# A Minibinder for a DUF4878 Domain Protein from Prevotella

How does a small helical protein hold a surface that is greasy in one place, charged in another and lined with exposed backbone in a third? That is the problem posed by this target, a DUF4878 domain-containing protein from Prevotella. The binder is a 93-residue minibinder. All the structures and outcomes below were computed, not measured, so whether any of these designs really binds is unknown.

Target sequence: MKQLLYALFLAVLLLSSCSRKKETDHGAVAAEAAKHYYENLISGKYKLFLEGMNLPDKLPRSYESQMLKNFEVFIKRQEKEHKGIRQVSVHSAQFRAKDSTANAYLLLHYGDSTTEQVVVPMLKKRGLWYMR

Starting binder sequence: LRRVLRRLRRFRRRRRGRRRRRDDREVYEEFIRRLFEARDDYVEERRRRRGRGVRQAALYIRLWQLIFRLFRAGYYDDDDDEADELIDELEAI

Predicted starting complex, target first:
């Protein structure tokens, strides 16, 4: 009698665990988006990187040109000084549900075998994560 | 960097309470251009002081993040409180 009750209880627990949906890790989604944007940056896809930013729908062309040049200069400096940023990875993320923001903590992996951590503030807007 | 921020504060004080004008965009574009130039000078001077072994990518990235937010807050959103906070944060770096 007691052994049957234990087996039944255990089976109910197992069934409950198997039926449980995974909760979305909103911070991890934000950090993955940030990583993908920075992969565009280190690949020289500067306009795609810029489009990942929370900017007005229309930018003056002089601003866009200045931003793209700024990204290019930054990347060229990393090539000269640290043999370039070769890879980006996610270290961690902090999600804030109150305002649908997150801080993505990324690691920049340099060609000289060193790393640097950077913080990328993120905002969810219309179902997509943007750099803020 | 501080000179450019001080001039931007002065411009914002003169503009305060007025409707947004078309030429305000051109003034903000000029300030943003000057801020990026001043950032480059600031980061290079800090490298000189701290030595060559110090990584500066995080400083570059932080400064452009603040400059982008300032551009949005000060011109497009017209959020005076946020713009003032961002100017203060830029000065504290």
């Amino acid at each position: 009698m007691k052994q049957l009750l234990y087996a039944l209880f255990l089976a109910v627990l197992l069934l409950s665990s198997c039926s449980r949906k995974k909760e979305t890790d909103h911070g991890a989604v934000a950090a993955e988006a940030a990583k993908h944007y920075y992969e565009n940056l280190i690949s020289g896809k500067y306009k795609l990187f810029l489009e990942g930013m929370n900017l007005p729908d229309k930018l003056p062309r002089s601003y866009e040109s200045q931003m793209l040049k700024n990204f290019e200069v930054f990347i060229k400096r990393q090539e000269k000084e640290h043999k370039g940023i070769r890879q980006v990875s996610v270290h961690s993320a902090q999600f804030r549900a109150k305002d649908s923001t997150a801080n993505a903590y990324l690691l920049l992996h340099y060609g000289d075998s060193t790393t640097e951590q950077v913080v990328v503030p993120m905002l969810k807007k219309r179902g997509l994560w943007y750099m803020r | 960097l501080r000179r450019v921020l001080r001039r931007l504060r002065r411009f914002r004080r003169r503009r305060r309470g007025r409707r947004r004008r078309r030429d305000d965009r051109e003034v903000y574009e000029e300030f943003i251009r000057r801020l990026f130039e001043a950032r480059d000078d600031y980061v290079e001077e800090r490298r000189r002081r701290r030595g060559r072994g110090v990584r500066q990518a995080a400083l570059y990235i932080r400064l452009w993040q603040l400059i982008f937010r300032l551009f949005r807050a000060g011109y497009y959103d017209d959020d005076d409180d946020e713009a003032d906070e961002l100017i203060d944060e830029l000065e504290a770096i």

On the target, Leu41, Phe49, Met67, Phe71 and Phe74 offer a hydrophobic surface, with Tyr63 and the proline-rich loop from Met53 to Pro60 beside it. Arg77, Glu81 and Glu116 add charge, and the strand around Val119 offers backbone for hydrogen bonding. The binder meets this site with its helices 2 and 3. In the starting model, binder Trp64 sat among the target's aromatics, binder Phe36 lay on Met67 and Asn70, and binder Gln65 bonded to the backbone of Val119. Each mutant below was built on the current lead, which at first was this starting design.

## Arg47Lys + Gln65His

Tagged Arg47Lys + Gln65His, on helices 2 and 3, the binder was predicted to bind the target as before. Lys47 kept the salt bridge to target Glu81. His65 gave up Gln65's hydrogen bond to the backbone of Val119, but bonded to target Tyr38 and packed on Pro121 and Met131. The new contacts probably offset the lost one. The current lead stayed as it was.

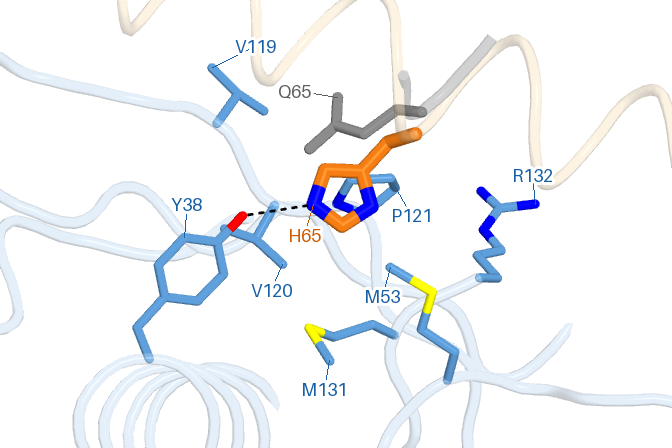
Gln65His is shown with the old side chain in gray, the new one in orange and target residues, including Tyr38, Val119, Pro121 and Met131, in blue. In every panel, a dashed line is a polar contact in that particular model; the text goes by what most predictions agree on, which may be fewer bonds.

## Ile67Asn

Note on Ile67Asn, in helix 3: predicted binding went up. Ile67 had made no steady contact with the target, whereas Asn67 hydrogen-bonded to target Tyr63. Nearby, binder Phe68 exchanged Met67 and Phe71 for Asn54 and Leu55, and binder Phe71 gained Pro60. A likely reason is that asparagine's polar side chain can pair with tyrosine, which isoleucine's cannot. Asn67 was carried forward in the new current lead.

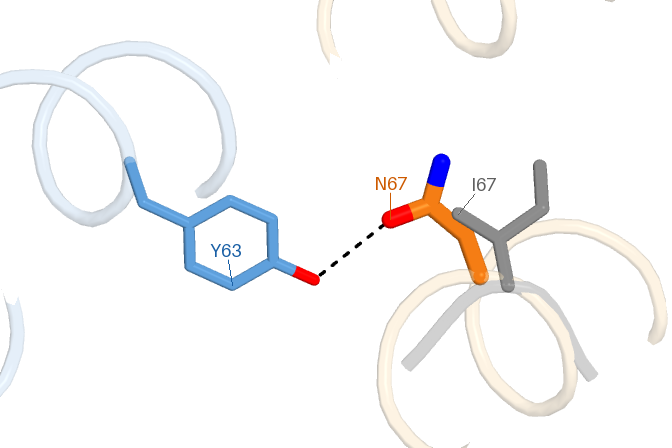
Ile67Asn is shown beside target Tyr63.

## Ile32Arg + Arg52Met

As long as Ile32Arg + Arg52Met was included, the binder was expected to underperform the current lead by a wide margin. Ile32, in helix 2, had packed on target Tyr63, while Arg52, in the loop between the helices, had touched nothing steadily. The model could no longer place this mutant dependably on the target. Putting a charge where a greasy side chain had met an aromatic ring may be to blame, but the two substitutions were not separated. Neither was kept.

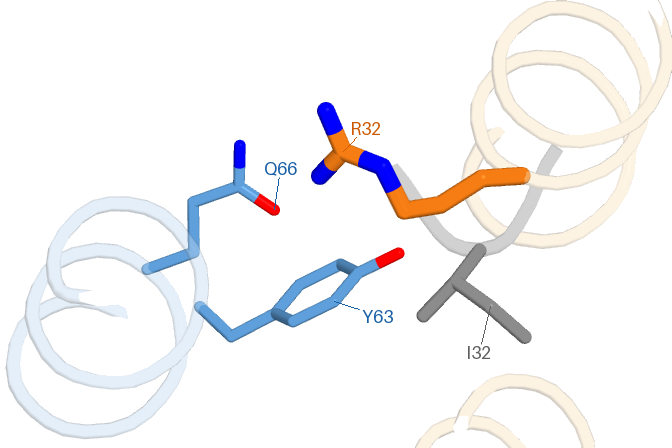
Ile32Arg is shown near target Tyr63 and Gln66.

## Glu29Gln + Phe36Lys

Glu29Gln + Phe36Lys, both in helix 2, yielded a binder predicted to grip the target far less firmly than the current lead. Glu29 had packed on target Pro60 and bonded to Ser62; Phe36 had covered Gln66, Met67 and Asn70. Again no reliable docked arrangement emerged. Lysine's charge is a poor match for a surface that had held a phenylalanine ring, though Gln29 may have contributed. The lead was unchanged.

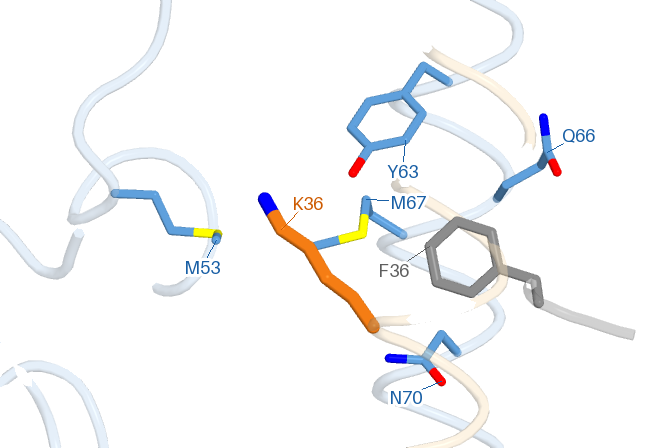
Phe36Lys is laid onto the earlier design's pose, near target Met53, Tyr63, Gln66, Met67 and Asn70.

## Arg47Lys + Phe68Arg

If Arg47Lys + Phe68Arg was introduced into the binder, binding to the target was predicted to weaken greatly. Phe68, in helix 3, had packed on target Met53, Asn54, Leu55 and Tyr63. With arginine there, the prediction lost its grip on where the binder sits. Lys47 had been tolerated in an earlier pair, so suspicion falls on the charge that replaced Phe68's ring. Neither substitution was carried forward.

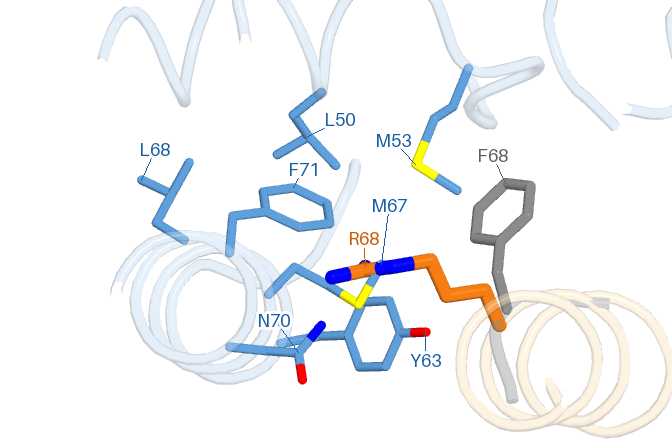
Phe68Arg is laid onto the earlier design's pose, near target Leu50, Met53, Tyr63, Met67 and Phe71.

## Ile32Leu + Arg39Gly

Ile32Leu + Arg39Gly, applied to helix 2 of this binder, yielded a tighter binder of the target by prediction. Leu32 still packed on target Tyr63. Gly39 lost Arg39's hydrogen bond to Asn70, but the backbone of binder Phe36 now bonded to that same residue, and binder Arg33 bonded to Gln66. These rearranged bonds may have covered the loss, though which substitution helped cannot be told. Both entered the new current lead.

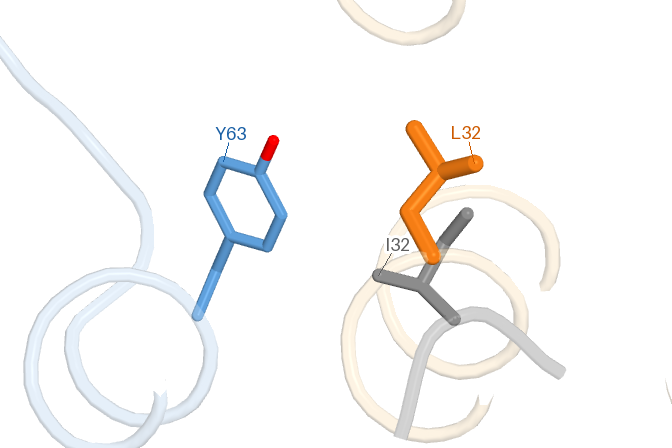
Ile32Leu is shown against target Tyr63.

## Phe36Asn

Tagged Phe36Asn, the binder was predicted to bind the target less readily. Phe36 had packed on target Gln66, Met67, Asn70 and Phe71, and its backbone had bonded to Asn70; Asn36 kept only Gln66. Binder Phe68 also lost Met67 and Phe71. A small polar side chain probably cannot replace a ring on this greasy patch. Phe36 stayed in the lead.

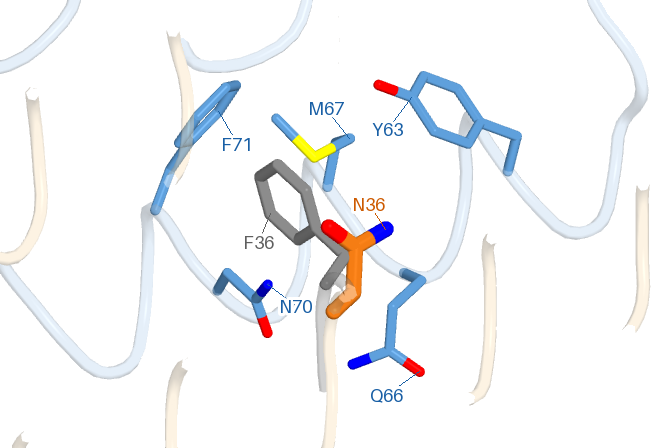
Phe36Asn is shown near target Tyr63, Gln66, Met67, Asn70 and Phe71.

## Gln65Ile

Note on Gln65Ile: predicted binding went down. Gln65's side chain had bonded to the backbone of target Val119. Isoleucine cannot form such a bond, and instead packed on Met53 and Arg132. That modest contact seems not to have made up for the loss, even though binder Asp40 gained a salt bridge with target Arg77. Gln65 remained.

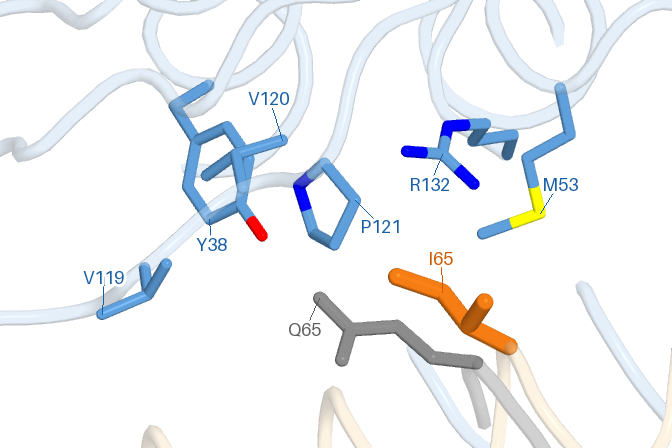
Gln65Ile is shown near target Met53, Val119, Pro121 and Arg132.

## Glu29Leu + Gln56Ser

As long as Glu29Leu + Gln56Ser was included, the binder was expected to outbind the current lead. Leu29, in helix 2, kept the packing on target Pro60 and added Tyr63. Ser56, at the start of helix 3, only grazed Glu81 and Glu116, much as Gln56 had grazed Glu116. Binder Asp40 also formed a salt bridge with Arg77, while Arg33 lost its bond to Gln66. An uncharged, greasy side chain plausibly suits the proline and tyrosine, but the pair was not separated. Both were carried forward.

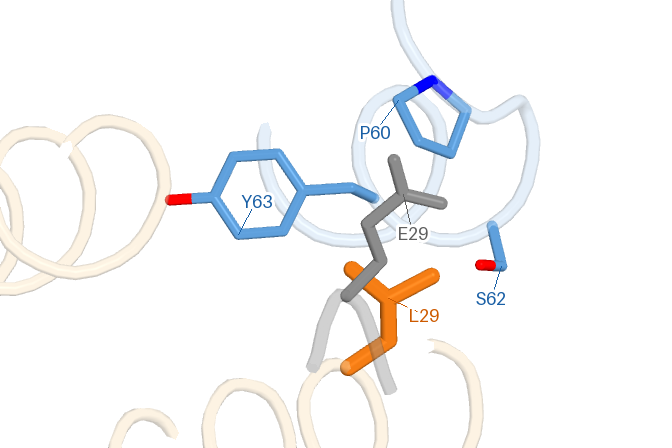
Glu29Leu is shown near target Pro60, Ser62 and Tyr63.

## Ala57His + Gln65Ile

Ala57His + Gln65Ile, both in helix 3, yielded a binder predicted to grip the target far less firmly than the current lead. His57 actually gained contacts, with target Tyr38, Leu108 and Val118, and kept Ala57's packing on Phe74 and backbone bond to Glu116. Yet binder Ile61 lost Phe74 and Val118. Histidine's greater size may have pushed its neighbor aside; Ile65, already unfavorable alone, probably added to the damage. The lead was unchanged.

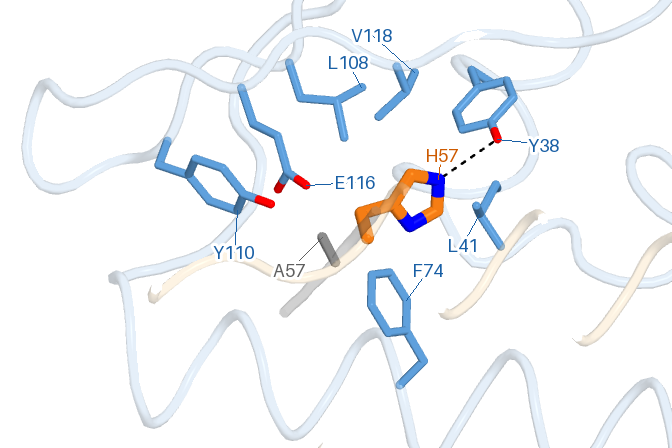
Ala57His is shown among target Tyr38, Phe74, Leu108, Glu116 and Val118.

## Leu29Arg + Arg52Lys

If Leu29Arg + Arg52Lys was introduced, binding to the target was predicted to weaken. Arg29 still packed on target Pro60 and gained a hydrogen bond to Ser62, but lost Tyr63. Position 52 had no steady contact before or after, so the loss more likely lies at position 29, where a charged side chain replaced a greasy one. Leu29 and Arg52 stayed.

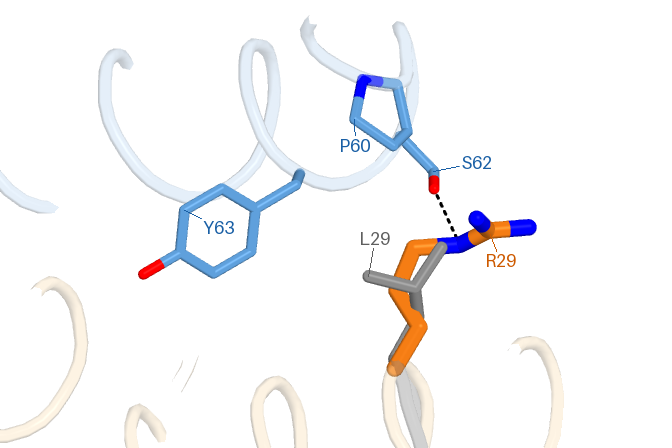
Leu29Arg is shown near target Pro60, Ser62 and Tyr63.

## Arg33Ala + Arg69Lys

Arg33Ala + Arg69Lys, applied to helices 2 and 3, yielded a predicted binder equivalent to the current lead. Ala33 lost the packing on target Gln66. Lys69 no longer packed on target Arg132, and sat near it with the same charge. Neither original contact seems to carry much weight, although two opposing effects could have cancelled. The lead did not change.

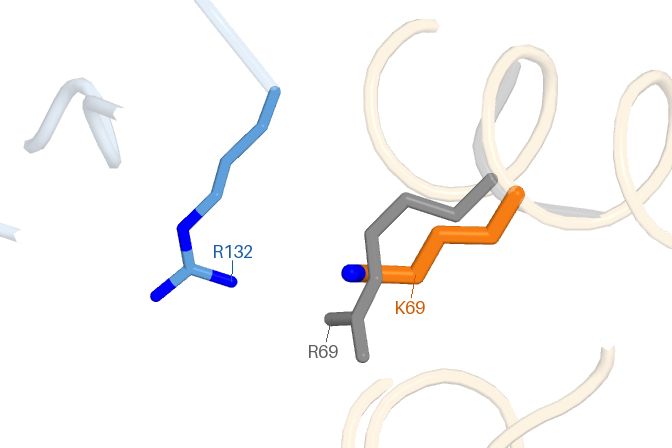
Arg69Lys is shown near target Arg132.

## Asp40Phe

Tagged Asp40Phe, in helix 2, the binder was predicted to bind the target as before. Asp40's salt bridge with target Arg77 disappeared. In its place, Phe40 packed on Asn70 and Val73, and its backbone bonded to Arg77. Greasy contact apparently paid for the lost charge pairing. The lead kept Asp40.

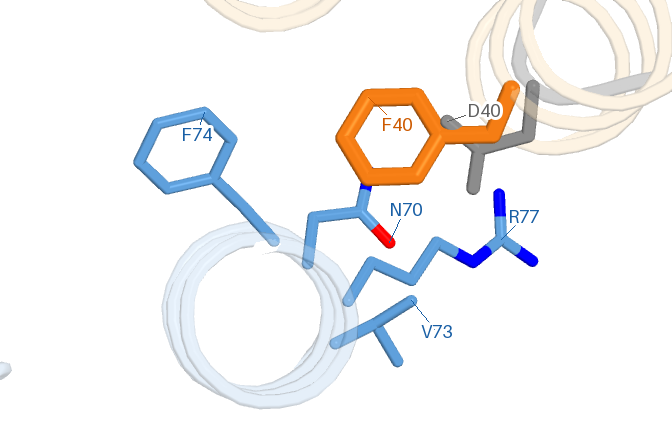
Asp40Phe is shown near target Asn70, Val73, Phe74 and Arg77.

## Trp64Leu + Tyr76Phe

Note on Trp64Leu + Tyr76Phe, both in helix 3: predicted binding stayed put. Trp64 had packed on target Leu41, Phe49, Phe71 and Phe74, but Leu64 kept only Phe71. Phe76 held Tyr76's place on Pro56. Binder Phe36 also lost Tyr63, Gln66 and Met67. The contacts alone would suggest a loss, and they don't explain why none was predicted. The lead was unchanged.

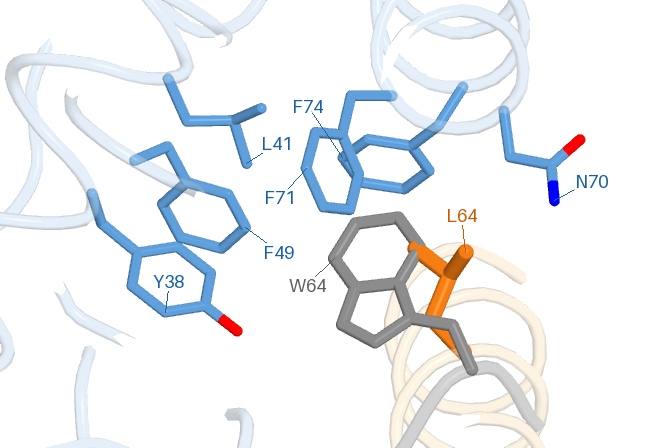
Trp64Leu is shown near target Leu41, Phe49, Phe71 and Phe74.

## Asn67Leu + Phe71Trp

As long as Asn67Leu + Phe71Trp was included, the binder was expected to underperform the current lead by a wide margin. Leu67 lost both of Asn67's bonds to target Tyr63, one from the side chain and one from the backbone. Trp71 kept Phe71's packing on Pro56, Leu59, Pro60 and Tyr63. Binder Leu32 and Phe36 also came away from Tyr63. The lost polar pairing is the likelier cause, but Trp71 cannot be cleared. Asn67 and Phe71 stayed.

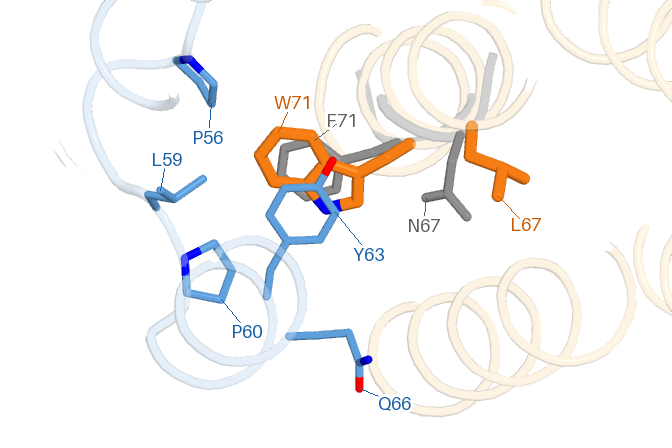
Asn67Leu and Phe71Trp are shown near target Pro56, Leu59, Pro60 and Tyr63.

## Arg33Leu + Ile61Phe

Arg33Leu + Ile61Phe yielded a binder predicted to grip the target just as firmly as the current lead. Leu33 packed on target Ser62 and Tyr63 as well as Gln66. Phe61, in helix 3, kept Phe74 and Val118 and added Tyr38, Leu41 and Leu108. Meanwhile, binder Asp40 lost its salt bridge with Arg77, which may have offset these gains. The lead did not change.

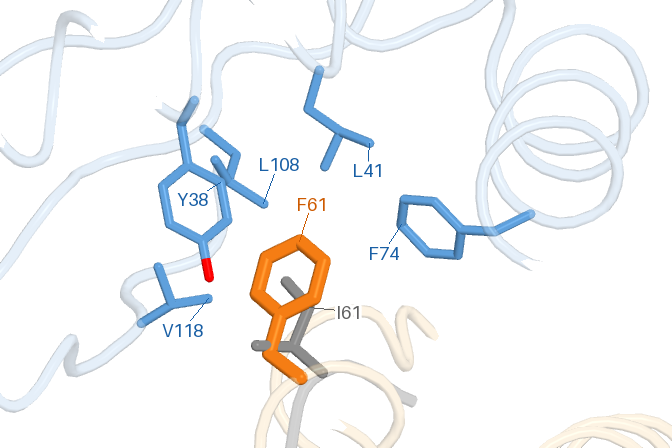
Ile61Phe is shown among target Tyr38, Leu41, Phe74, Leu108 and Val118.

## Arg69Gln

If Arg69Gln was introduced, binding to the target was predicted to stay about the same. Gln69 still packed on target Arg132 and added a hydrogen bond to its backbone. Binder Tyr60 also picked up Asn70. Removing a positive charge beside Arg132 might be expected to help, but no gain was predicted, so this spot seems to matter little. Arg69 stayed.

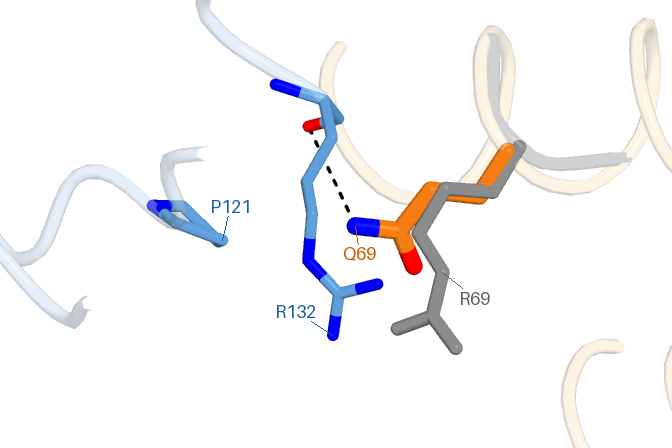
Arg69Gln is shown near target Pro121 and Arg132.

## Phe71Arg + Tyr76Leu

Phe71Arg + Tyr76Leu, applied to helix 3, yielded a looser predicted binder of the target. Arg71 kept target Pro56, Leu59 and Tyr63 but lost Pro60, and Leu76 lost Tyr76's contact with Pro56. Both changes removed an aromatic ring from a proline-rich surface, which may explain the drop, though the shares are unknown. The lead kept both rings.

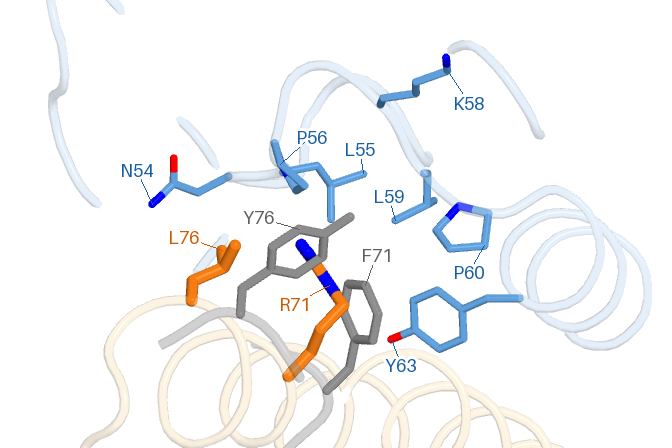
Phe71Arg and Tyr76Leu are shown near target Pro56, Leu59, Pro60 and Tyr63.

## Gln65Phe

Tagged Gln65Phe, the binder was predicted to bind the target as before. Phe65 lost the bond to the backbone of target Val119, but packed on Phe49, Met53 and Met131. Binder Ile61 moved from Phe74 and Val118 to Tyr38. Phenylalanine's larger greasy surface may have compensated where isoleucine's did not. The lead kept Gln65.

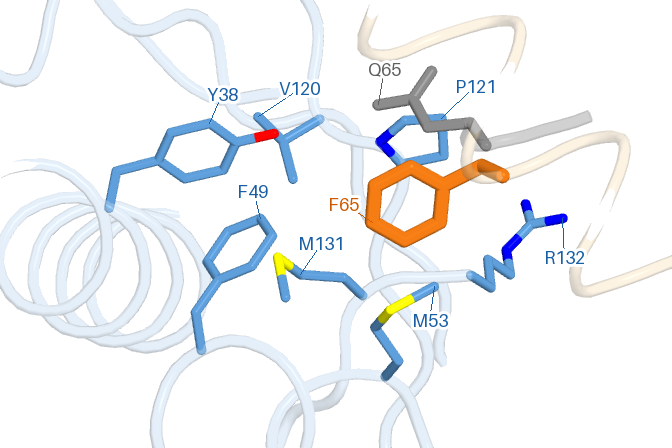
Gln65Phe is shown near target Phe49, Met53, Pro121, Met131 and Arg132.

## The best design

The best design overall was the mutant that introduced Leu29 and Ser56. With Leu32, Gly39 and Asn67 already in place, it differed from the start by five substitutions and was predicted to bind far better.

Final binder sequence: LRRVLRRLRRFRRRRRGRRRRRDDREVYLEFLRRLFEAGDDYVEERRRRRGRGVRSAALYIRLWQLNFRLFRAGYYDDDDDEADELIDELEAI

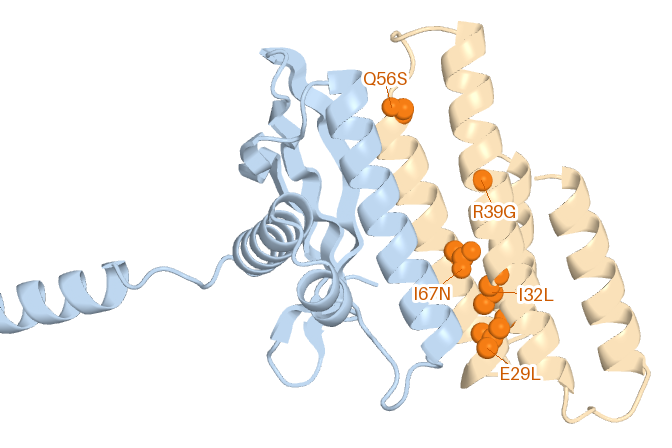
The whole final complex is shown with the target in pale blue, the binder in pale orange and the side chains that differ from the start as orange spheres.

## What this target wants from a binder

The predictions favor a binder that surrounds target Tyr63 with greasy side chains and adds one polar partner. Asparagine at binder position 67 is the clearest case, since it helped when introduced alone. Positions 29 and 32 appear to want leucine or something similar; arginine did poorly at both, though always alongside a second substitution.

Position 36 needs an aromatic ring over target Met67 and its neighbors: asparagine alone weakened predicted binding, and lysine did so severely in a pair. Phenylalanine also looks important at position 68, and probably at 71, though neither was tested alone. Alanine at 57 seems safer than a bulky residue, with the same caution.

Position 65 accepts glutamine, histidine or phenylalanine, but not isoleucine. Several other positions look forgiving: 40 and 69 tolerated single substitutions, while 33, 61 and 64 tolerated theirs in pairs. Above all, the predictions favor keeping charge off the greasy surface around Tyr63 and Met67, and they warn against counting contacts, since added contacts did not reliably bring stronger predicted binding.